Reviewing a minibinder against a DUF4145 domain-containing protein

A helical tryptophan, keeping company with a phenylalanine and a histidine, marks this site on the DUF4145 domain-containing protein of Eisenbacteria bacterium. A 90-residue minibinder meets it through its first, fourth and fifth helices. All structures here are modeled, and every verdict on binding is a prediction from those models, not a measurement.

Target sequence: MSVDRNLYEQLETFSEKSRYPVAAYVWILRVIDETRRRLGRDGHINASELLEGHRTLALQEFGPAAFDVFRHWGFEGPADVGRAVYELVEGGFLGKTDEDSVDDFASGYDFRKAFVEEYPW

Starting binder: MSEKYKKEARKKMLEVAVKYKETGDVETFKREVIEILKSADDADARKIGEILEKYKGRLTPKQIGALFSIALETGDPEVIKEIAKKMKLQ

Co-folded model of the target and the binder:
């Protein structure tokens, strides 16, 4: 994976004026990229698909520590994922679609349940 | 940790990450990230670097990167130790 120096520096500046640390925004972009790759197309990713990709990648990358990592990034639940996505859209890092809404993330899975209580040991 | 240190540490981390992308050298990546913390004036940052050194053989580059981010956010060696222990269980 190529780290784009310009993109990272733009995200760093963006994150200083935003809600989440730069690592959280990098994470979201990676989740989107990986989810598109798993779906096999450049097609639109809805909130449900993104949240499932988030869950899958989080378990893969952070394992039993996933909940703690996200808590320290300020991601307490799926609404935070949605907020970060829309902040990235407003900042010009992601393309907007007519069908995206922050409310679509509200019905997402519970972080503590997914990453702690039902962790697939 | 001061905001000045955190900003400089993130810049150093970017250089380390770019180098890692070009070389694929996992061990150099881990060593250089840990050195950013171990060379700090802040005692808690140095202790975090020592904790990461202890666990580095059991952690991936992405996990080290996540712990580095959390280290800059919290400045708390016990938080880093607890998270590293959980990551190692994977």
């Amino acid at each position: 994976m190529s780290v784009d120096r310009n993109l990272y520096e733009q995200l760093e500046t963006f994150s200083e004026k935003s809600r989440y640390p730069v690592a959280a925004y990098v994470w979201i972009l990676r989740v989107i990229d990986e989810t598109r790759r798993r779906l096999g197309r450049d097609g639109h990713i809805n909130a449900s698909e993104l949240l499932e990709g988030h869950r899958t990648l989080a378990l893969q990358e952070f394992g039993p520590a996933a909940f703690d990592v996200f808590r320290h990034w300020g991601f307490e639940g799926p609404a935070d994922v949605g907020r970060a996505v829309y902040e990235l859209v407003e900042g010009g890092f992601l393309g907007k679609t007519d069908e995206d809404s922050v409310d679509d993330f509200a019905s997402g899975y519970d972080f503590r349940k997914a990453f702690v209580e039902e962790y697939p040991w | 940790m001061s905001e000045k240190y955190k900003k400089e540490a993130r810049k150093k981390m970017l250089e380390v990450a770019v180098k890692y992308k070009e070389t694929g050298d996992v061990e150099t990546f881990k060593r250089e990230v840990i050195e950013i913390l171990k060379s700090a004036d802040d005692a808690d940052a140095r202790k975090i670097g020592e904790i990461l050194e202890k666990y580095k053989g059991r952690l991936t580059p992405k996990q080290i990167g996540a712990l580095f981010s959390i280290a800059l956010e919290t400045g708390d060696p016990e938080v880093i130790k607890e998270i590293a222990k959980k990551m190692k269980l994977q």

Mutations are always in the binder. Each variant is compared with its parent, the best design so far.

Leucines in place of Val18 and Lys62: predicted binding improves over the start. On helix 4, Lys62 holds a positive charge near the target's Arg30, whereas leucine lies against Trp27, Glu61 and Phe62, plausibly trading repulsion for nonpolar packing. On helix 1, Leu18 reaches the target's Arg5 and Tyr8, which valine misses. Either could be responsible, and both carry forward.

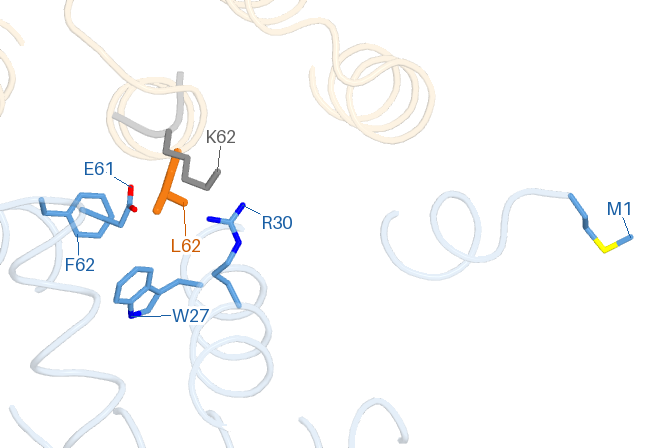
Leucine in place of Lys62 near the target's Trp27, Arg30 and Phe62, with the old side chain gray, the new orange and target residues blue. Here and below, any dashes link polar atoms that lie close in one sampled model; the text follows the consensus of the predictions, so the two can differ.

The change to phenylalanines in place of Leu14 and Met87, with methionines in place of Leu62 and Leu89, seems to do little. Met62 exchanges the target's Trp27 for Arg30, and on helix 5 Phe87 adds its Val69, while Leu18 and position 89 lose their partners. Gains and losses may cancel, and the parent stays.

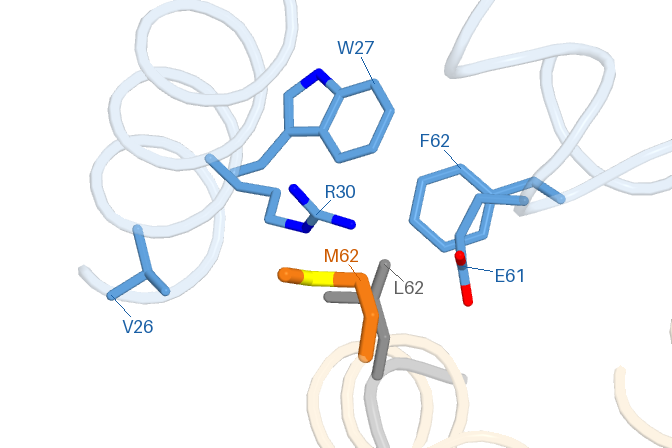
Methionine in place of Leu62, beside the target's Trp27, Arg30 and Phe62.

Carrying arginine in place of Leu62, methionines in place of Ala66 and Lys86, and tyrosine in place of Glu73, the binder is predicted to bind far worse. No reliable pose emerges. Returning a positive charge near the target's Arg30 and removing the Lys86 salt bridge to its Asp68 are both suspects.

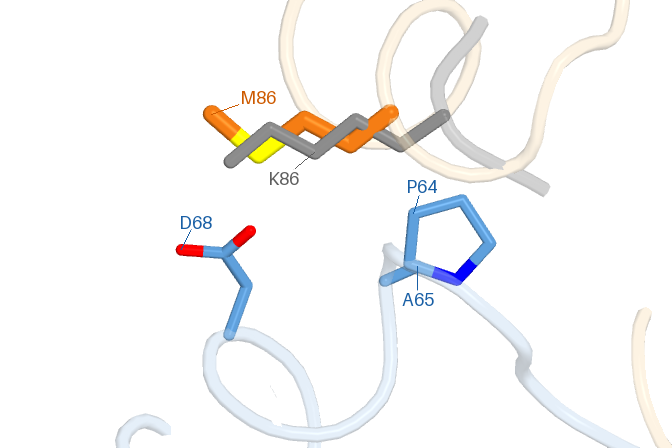
Methionine in place of Lys86, laid onto the parent's pose by the target's Pro64, Ala65 and Asp68.

Serine in place of Thr60 and asparagine in place of Gln63: predicted binding holds steady, and the parent stays. Loop position 60 only grazes the target's Glu61 either way. The shorter Asn63 leaves the target's Phe62 but still hydrogen-bonds to the Glu61 backbone, which may matter more.

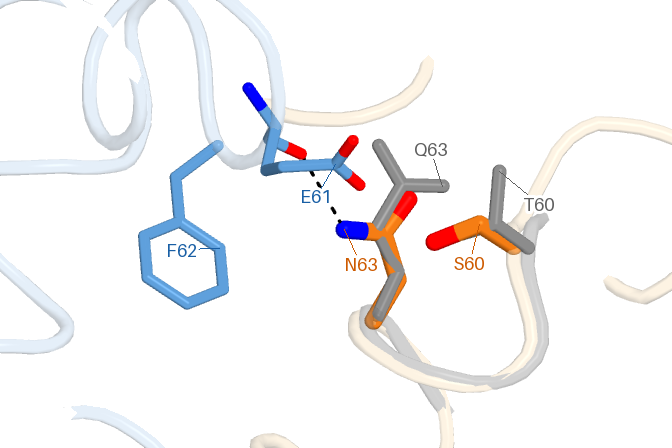
Asparagine in place of Gln63 and serine in place of Thr60, by the target's Glu61 and Phe62.

The change to proline in place of Leu18 and tryptophan in place of Ala66 seems to hurt. Trp66 adds contacts with the target's Trp27 and Glu61, but the pose shifts and Leu62 loses Trp27, suggesting crowding. Pro18 gives up the target's Arg5 and Tyr8 and may also distort helix 1.

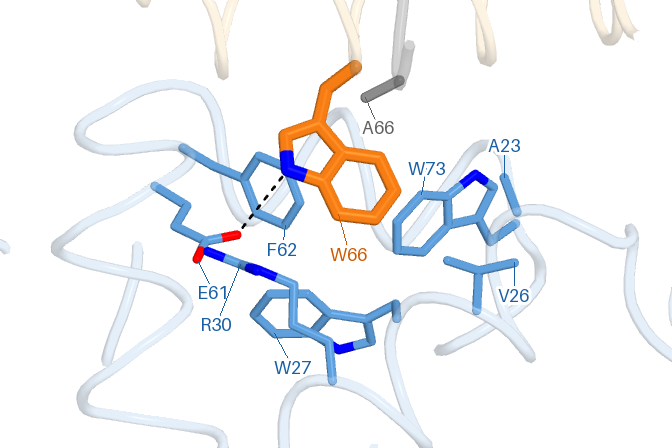
Tryptophan in place of Ala66, among the target's Trp27, Phe62 and Trp73.

Carrying isoleucine in place of Leu18 and serine in place of Thr74, the binder is expected to bind like the parent, which stays. Ile18 keeps the target's Arg5 but not Tyr8, and Ser74, like threonine, only brushes its His72. Both positions appear forgiving of conservative mutations.

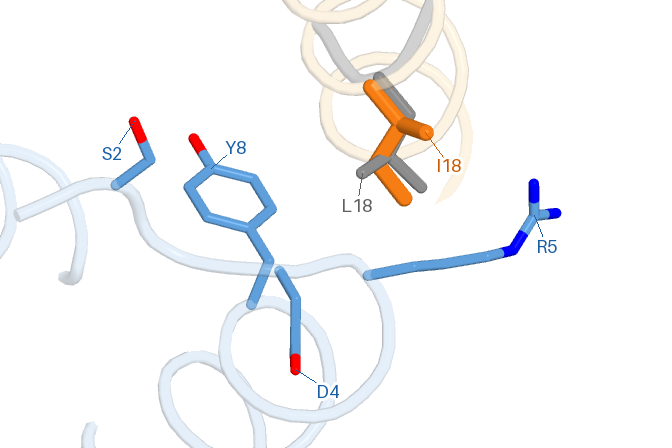
Isoleucine in place of Leu18, near the target's Arg5 and Tyr8.

Lysine in place of Arg10 and histidine in place of Ile70: predicted binding deteriorates sharply, leaving no trustworthy pose. In the parent, Arg10 rests on the target's Glu12, and Ile70 on its Val69 and His72. Lysine preserves the charge, so a polar ring at a nonpolar contact is the likelier problem, though it is not isolated.

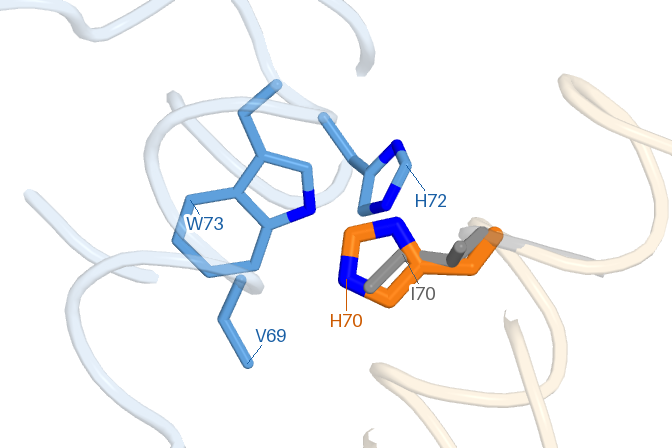
Histidine in place of Ile70, with the target's Val69, His72 and Trp73.

The change to lysine in place of Arg10, glutamate in place of Leu62, asparagine in place of Gln63 and tyrosine in place of Lys86 seems to hurt badly. The model finds no dependable pose. Asn63 is tolerated earlier, but Glu62 would put an acid beside the target's Glu61, and Tyr86 cannot form a salt bridge with its Asp68.

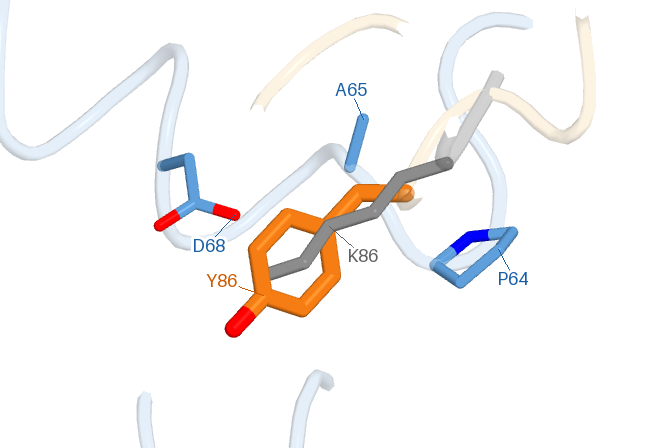
Tyrosine in place of Lys86, laid onto the parent's pose by the target's Pro64, Ala65 and Asp68.

Carrying tyrosine in place of Arg10 and alanine in place of Leu18, the binder is predicted to match the parent, which stays. Tyr10 moves from the target's Glu12 to Val22, and Ala18 retains only its Tyr8. Neither arginine nor leucine looks essential here.

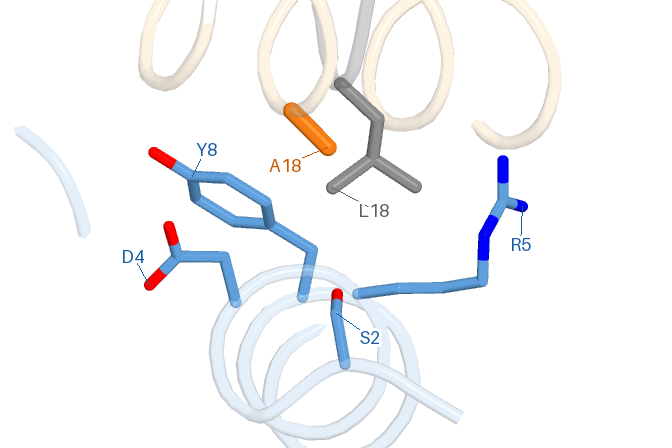
Alanine in place of Leu18, near the target's Arg5 and Tyr8.

Phenylalanine in place of Ser69 and histidine in place of Gln90: predicted binding falls far below the parent's. Phe69, on helix 4, touches the target's Ala23 but forfeits serine's hydrogen bond to Trp73, and Ala66 loses that ring too. At the binder's tail, His90 keeps the backbone bond to the target's Gln60 but not Gly63.

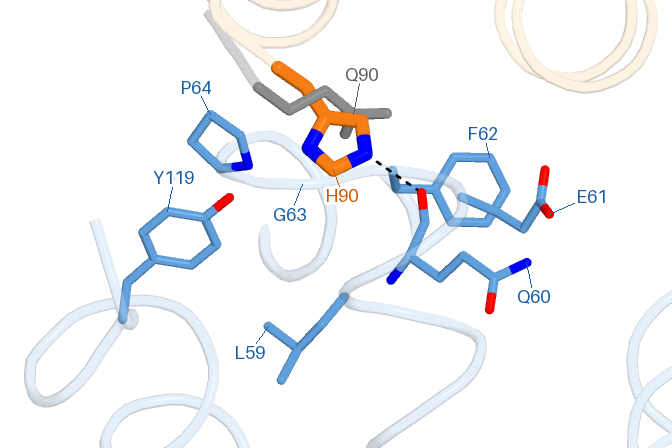
Histidine in place of Gln90, by the target's Gln60, Gly63 and Pro64.

The change to valine in place of Arg10, glutamine in place of Leu14, threonine in place of Ile83 and glutamate in place of Gln90 seems to hurt. Val10 and Gln14 keep their partners. Thr83, however, withdraws from the target's Asp68, and Glu90, lacking an amide donor, loses the backbone bonds to its Gln60 and Gly63.

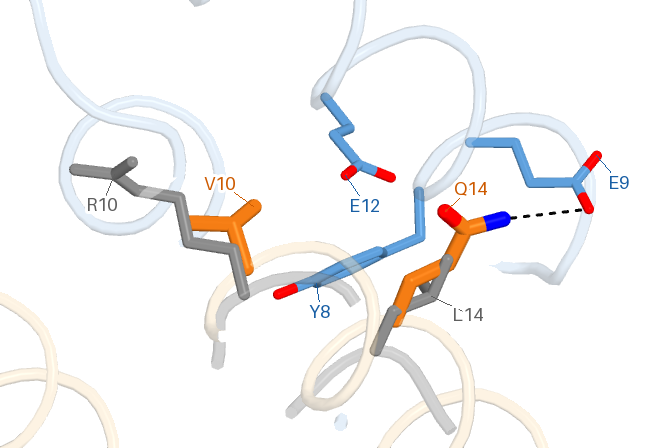
Glutamine in place of Leu14 and valine in place of Arg10, facing the target's Tyr8, Glu9 and Glu12.

Carrying alanine in place of Leu62 and arginine in place of Lys86, the binder is expected to bind much like the parent, which stays. In a shifted pose, Arg86 preserves the salt bridge to the target's Asp68, and Ala62 loses only its Trp27. Being uncharged may matter more than size at position 62.

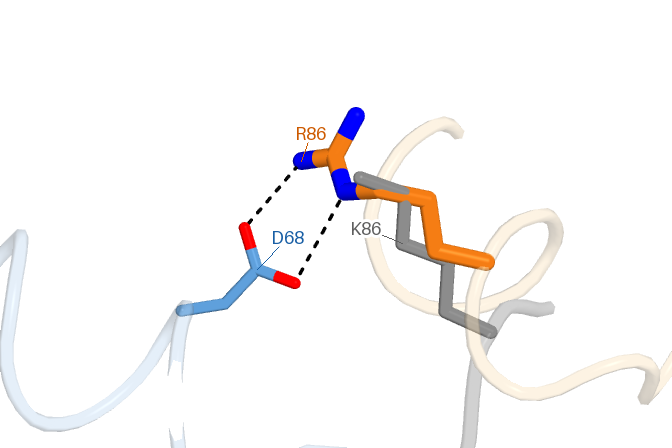
Arginine in place of Lys86 at the target's Asp68, with the parent laid onto the new pose.

Tyrosine in place of Phe29 and leucine in place of Gly65: predicted binding improves, and this becomes the parent. Leu65 extends from helix 4 onto the target's Ala23 and Val26, nonpolar surface that glycine leaves uncovered. It is the likelier cause, since position 29, on helix 2, makes no lasting contact before or after.

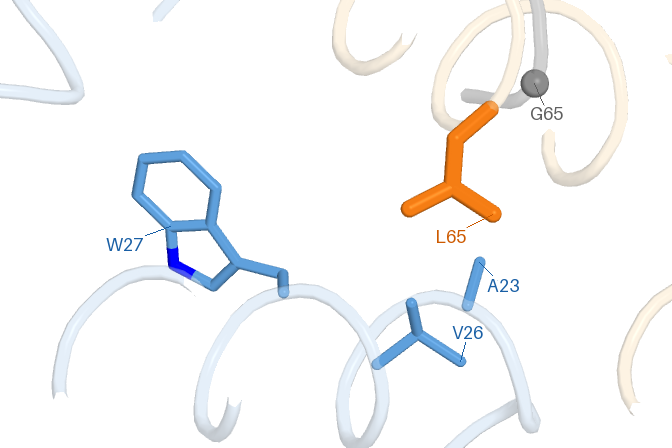
Leucine in place of Gly65, with the target's Ala23, Val26 and Trp27.

The change to isoleucine in place of Ala66 and lysine in place of Gln90 seems to hurt greatly. Ile66 meets the same target residues as alanine, Phe62, Val69 and Trp73, but the pose shifts, Ser69 loses its hydrogen bond and Leu65 leaves the target's Ala23. Extra bulk may wedge the helix away. Lys90 finds no stable partner.

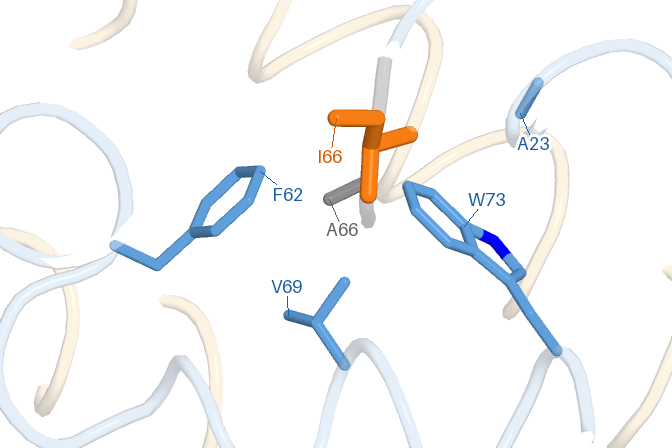
Isoleucine in place of Ala66, among the target's Phe62, Val69 and Trp73.

Carrying phenylalanine in place of Leu62, arginine in place of Gln63, valine in place of Leu65 and leucine in place of Ile70, the binder is predicted to bind far worse. Its Phe62 loses the target's Leu57 and Glu61, and Val65 falls short of Val26, while Arg63 and Leu70 keep their contacts. Poorer fit along helix 4 is a plausible explanation.

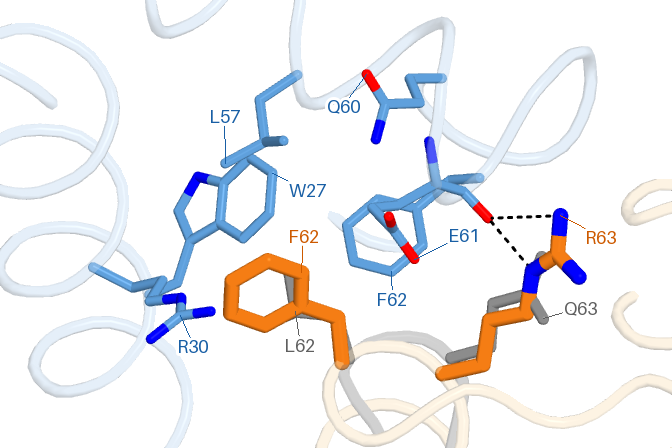
Phenylalanine in place of Leu62 and arginine in place of Gln63, near the target's Trp27, Arg30 and Glu61.

Valines in place of Ala17, Lys21 and Lys88, with serine in place of Glu73: predicted binding improves, and all four carry forward. On helix 1, Val17 gains the target's Tyr8, and Val21 packs against its Asp4, giving up lysine's salt bridges. Ser73 drops a hydrogen bond to the target's His72, and position 88 stays out of contact. Closer helix 1 packing may outweigh the polar losses.

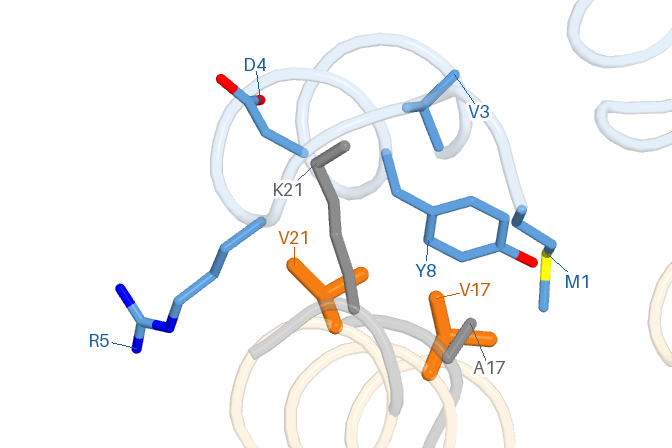
Valines in place of Lys21 and Ala17 by the target's Asp4 and Tyr8, with the parent laid onto the new pose.

The change to isoleucines in place of Leu62 and Ser69, serine in place of Lys86 and leucine in place of Gln90 seems to hurt severely. Ile62 exchanges the target's Glu61 for Arg30. The others surrender polar links to its Trp73, its Asp68 and the backbone of Glu61 and Gly63, and new packing apparently cannot compensate.

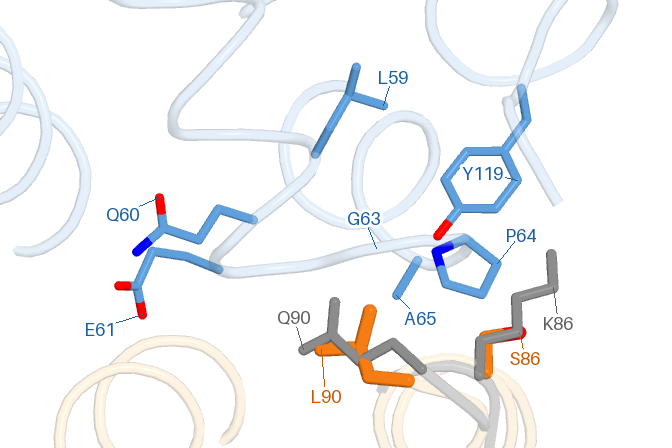
Leucine in place of Gln90 and serine in place of Lys86, by the target's Gly63, Pro64 and Ala65.

Carrying phenylalanine in place of Arg10 and isoleucine in place of Leu18, the binder is expected to equal the parent, which stays. Phe10 trades a salt bridge with the target's Glu12 for packing on Ser15 and Val22, and Ile18 moves from its Arg5 to Leu7, Tyr8 and Leu11. Helix 1 seems to have several comparable fits.

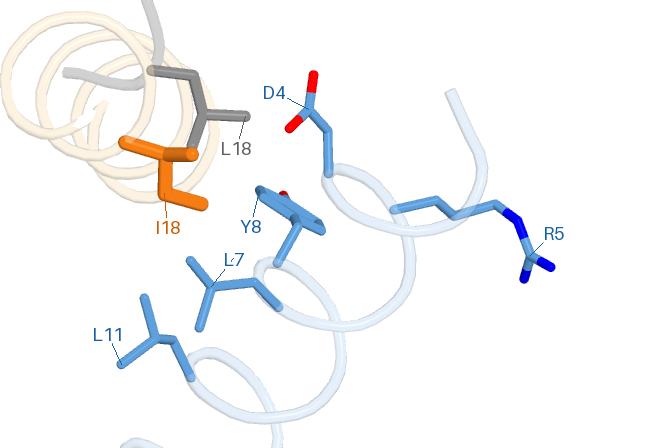
Isoleucine in place of Leu18, with the target's Arg5, Leu7, Tyr8 and Leu11.

Tyrosine in place of Leu14 and asparagine in place of Ser69: predicted binding deteriorates. Tyr14 adds the target's Glu12, and Asn69 still bonds to its Trp73 while adding Pro21. Arg10 and Ala66 lose some packing, but the contacts do not clearly explain the decline.

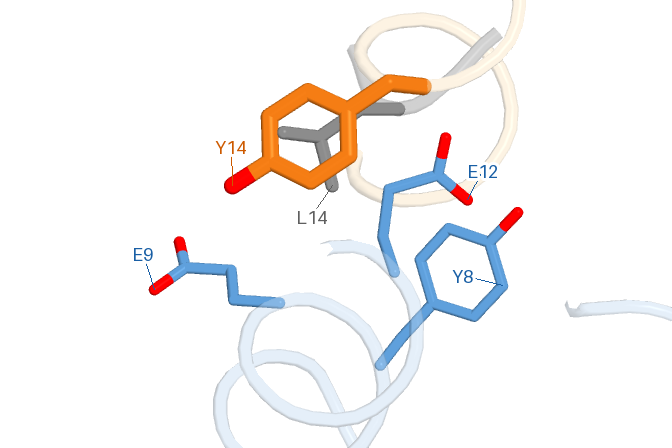
Tyrosine in place of Leu14, facing the target's Tyr8, Glu9 and Glu12.

The best design combines Val17, Leu18, Val21, Tyr29, Leu62, Leu65, Ser73 and Val88. It has a confidently modeled interface and is predicted to bind far better than the start.

Final binder: MSEKYKKEARKKMLEVVLKYVETGDVETYKREVIEILKSADDADARKIGEILEKYKGRLTPLQILALFSIALSTGDPEVIKEIAKKMVLQ

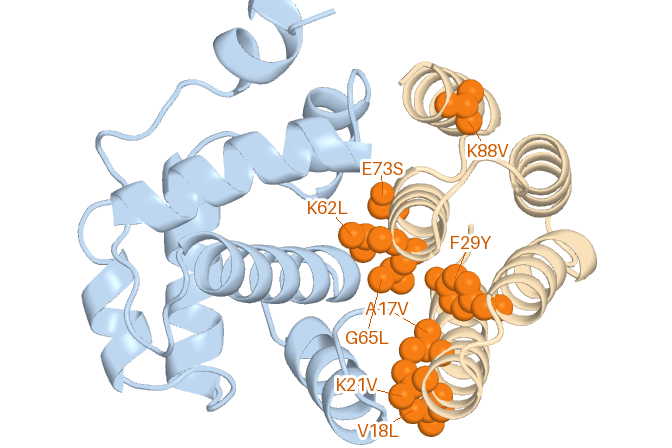
The final complex, target pale blue and binder pale orange, with side chains that differ from the start as orange spheres.

Because the mutations come in groups, the lessons are inferences. On helix 4, the predictions favor a modest, uncharged residue at 62 by the target's Trp27, leucine at 65 over its Ala23 and Val26, and isoleucine at 70 against its Val69 and His72. Facing the target's Trp73, they favor small residues, Ala66 and a hydrogen-bonding Ser69. They also favor lysine or arginine at 86 for the target's Asp68, and amides at 63 and 90 for the backbone around its Glu61. Helix 1 is more permissive, with nonpolar residues at 14, 17, 18 and 21 covering the target from Asp4 to Glu9. The choices to avoid, all found in variants with weaker predicted binding, are charge at 62, added bulk at 66 or 69, a polar ring at 70, proline at 18, and loss of the charge at 86 or the glutamine at 90.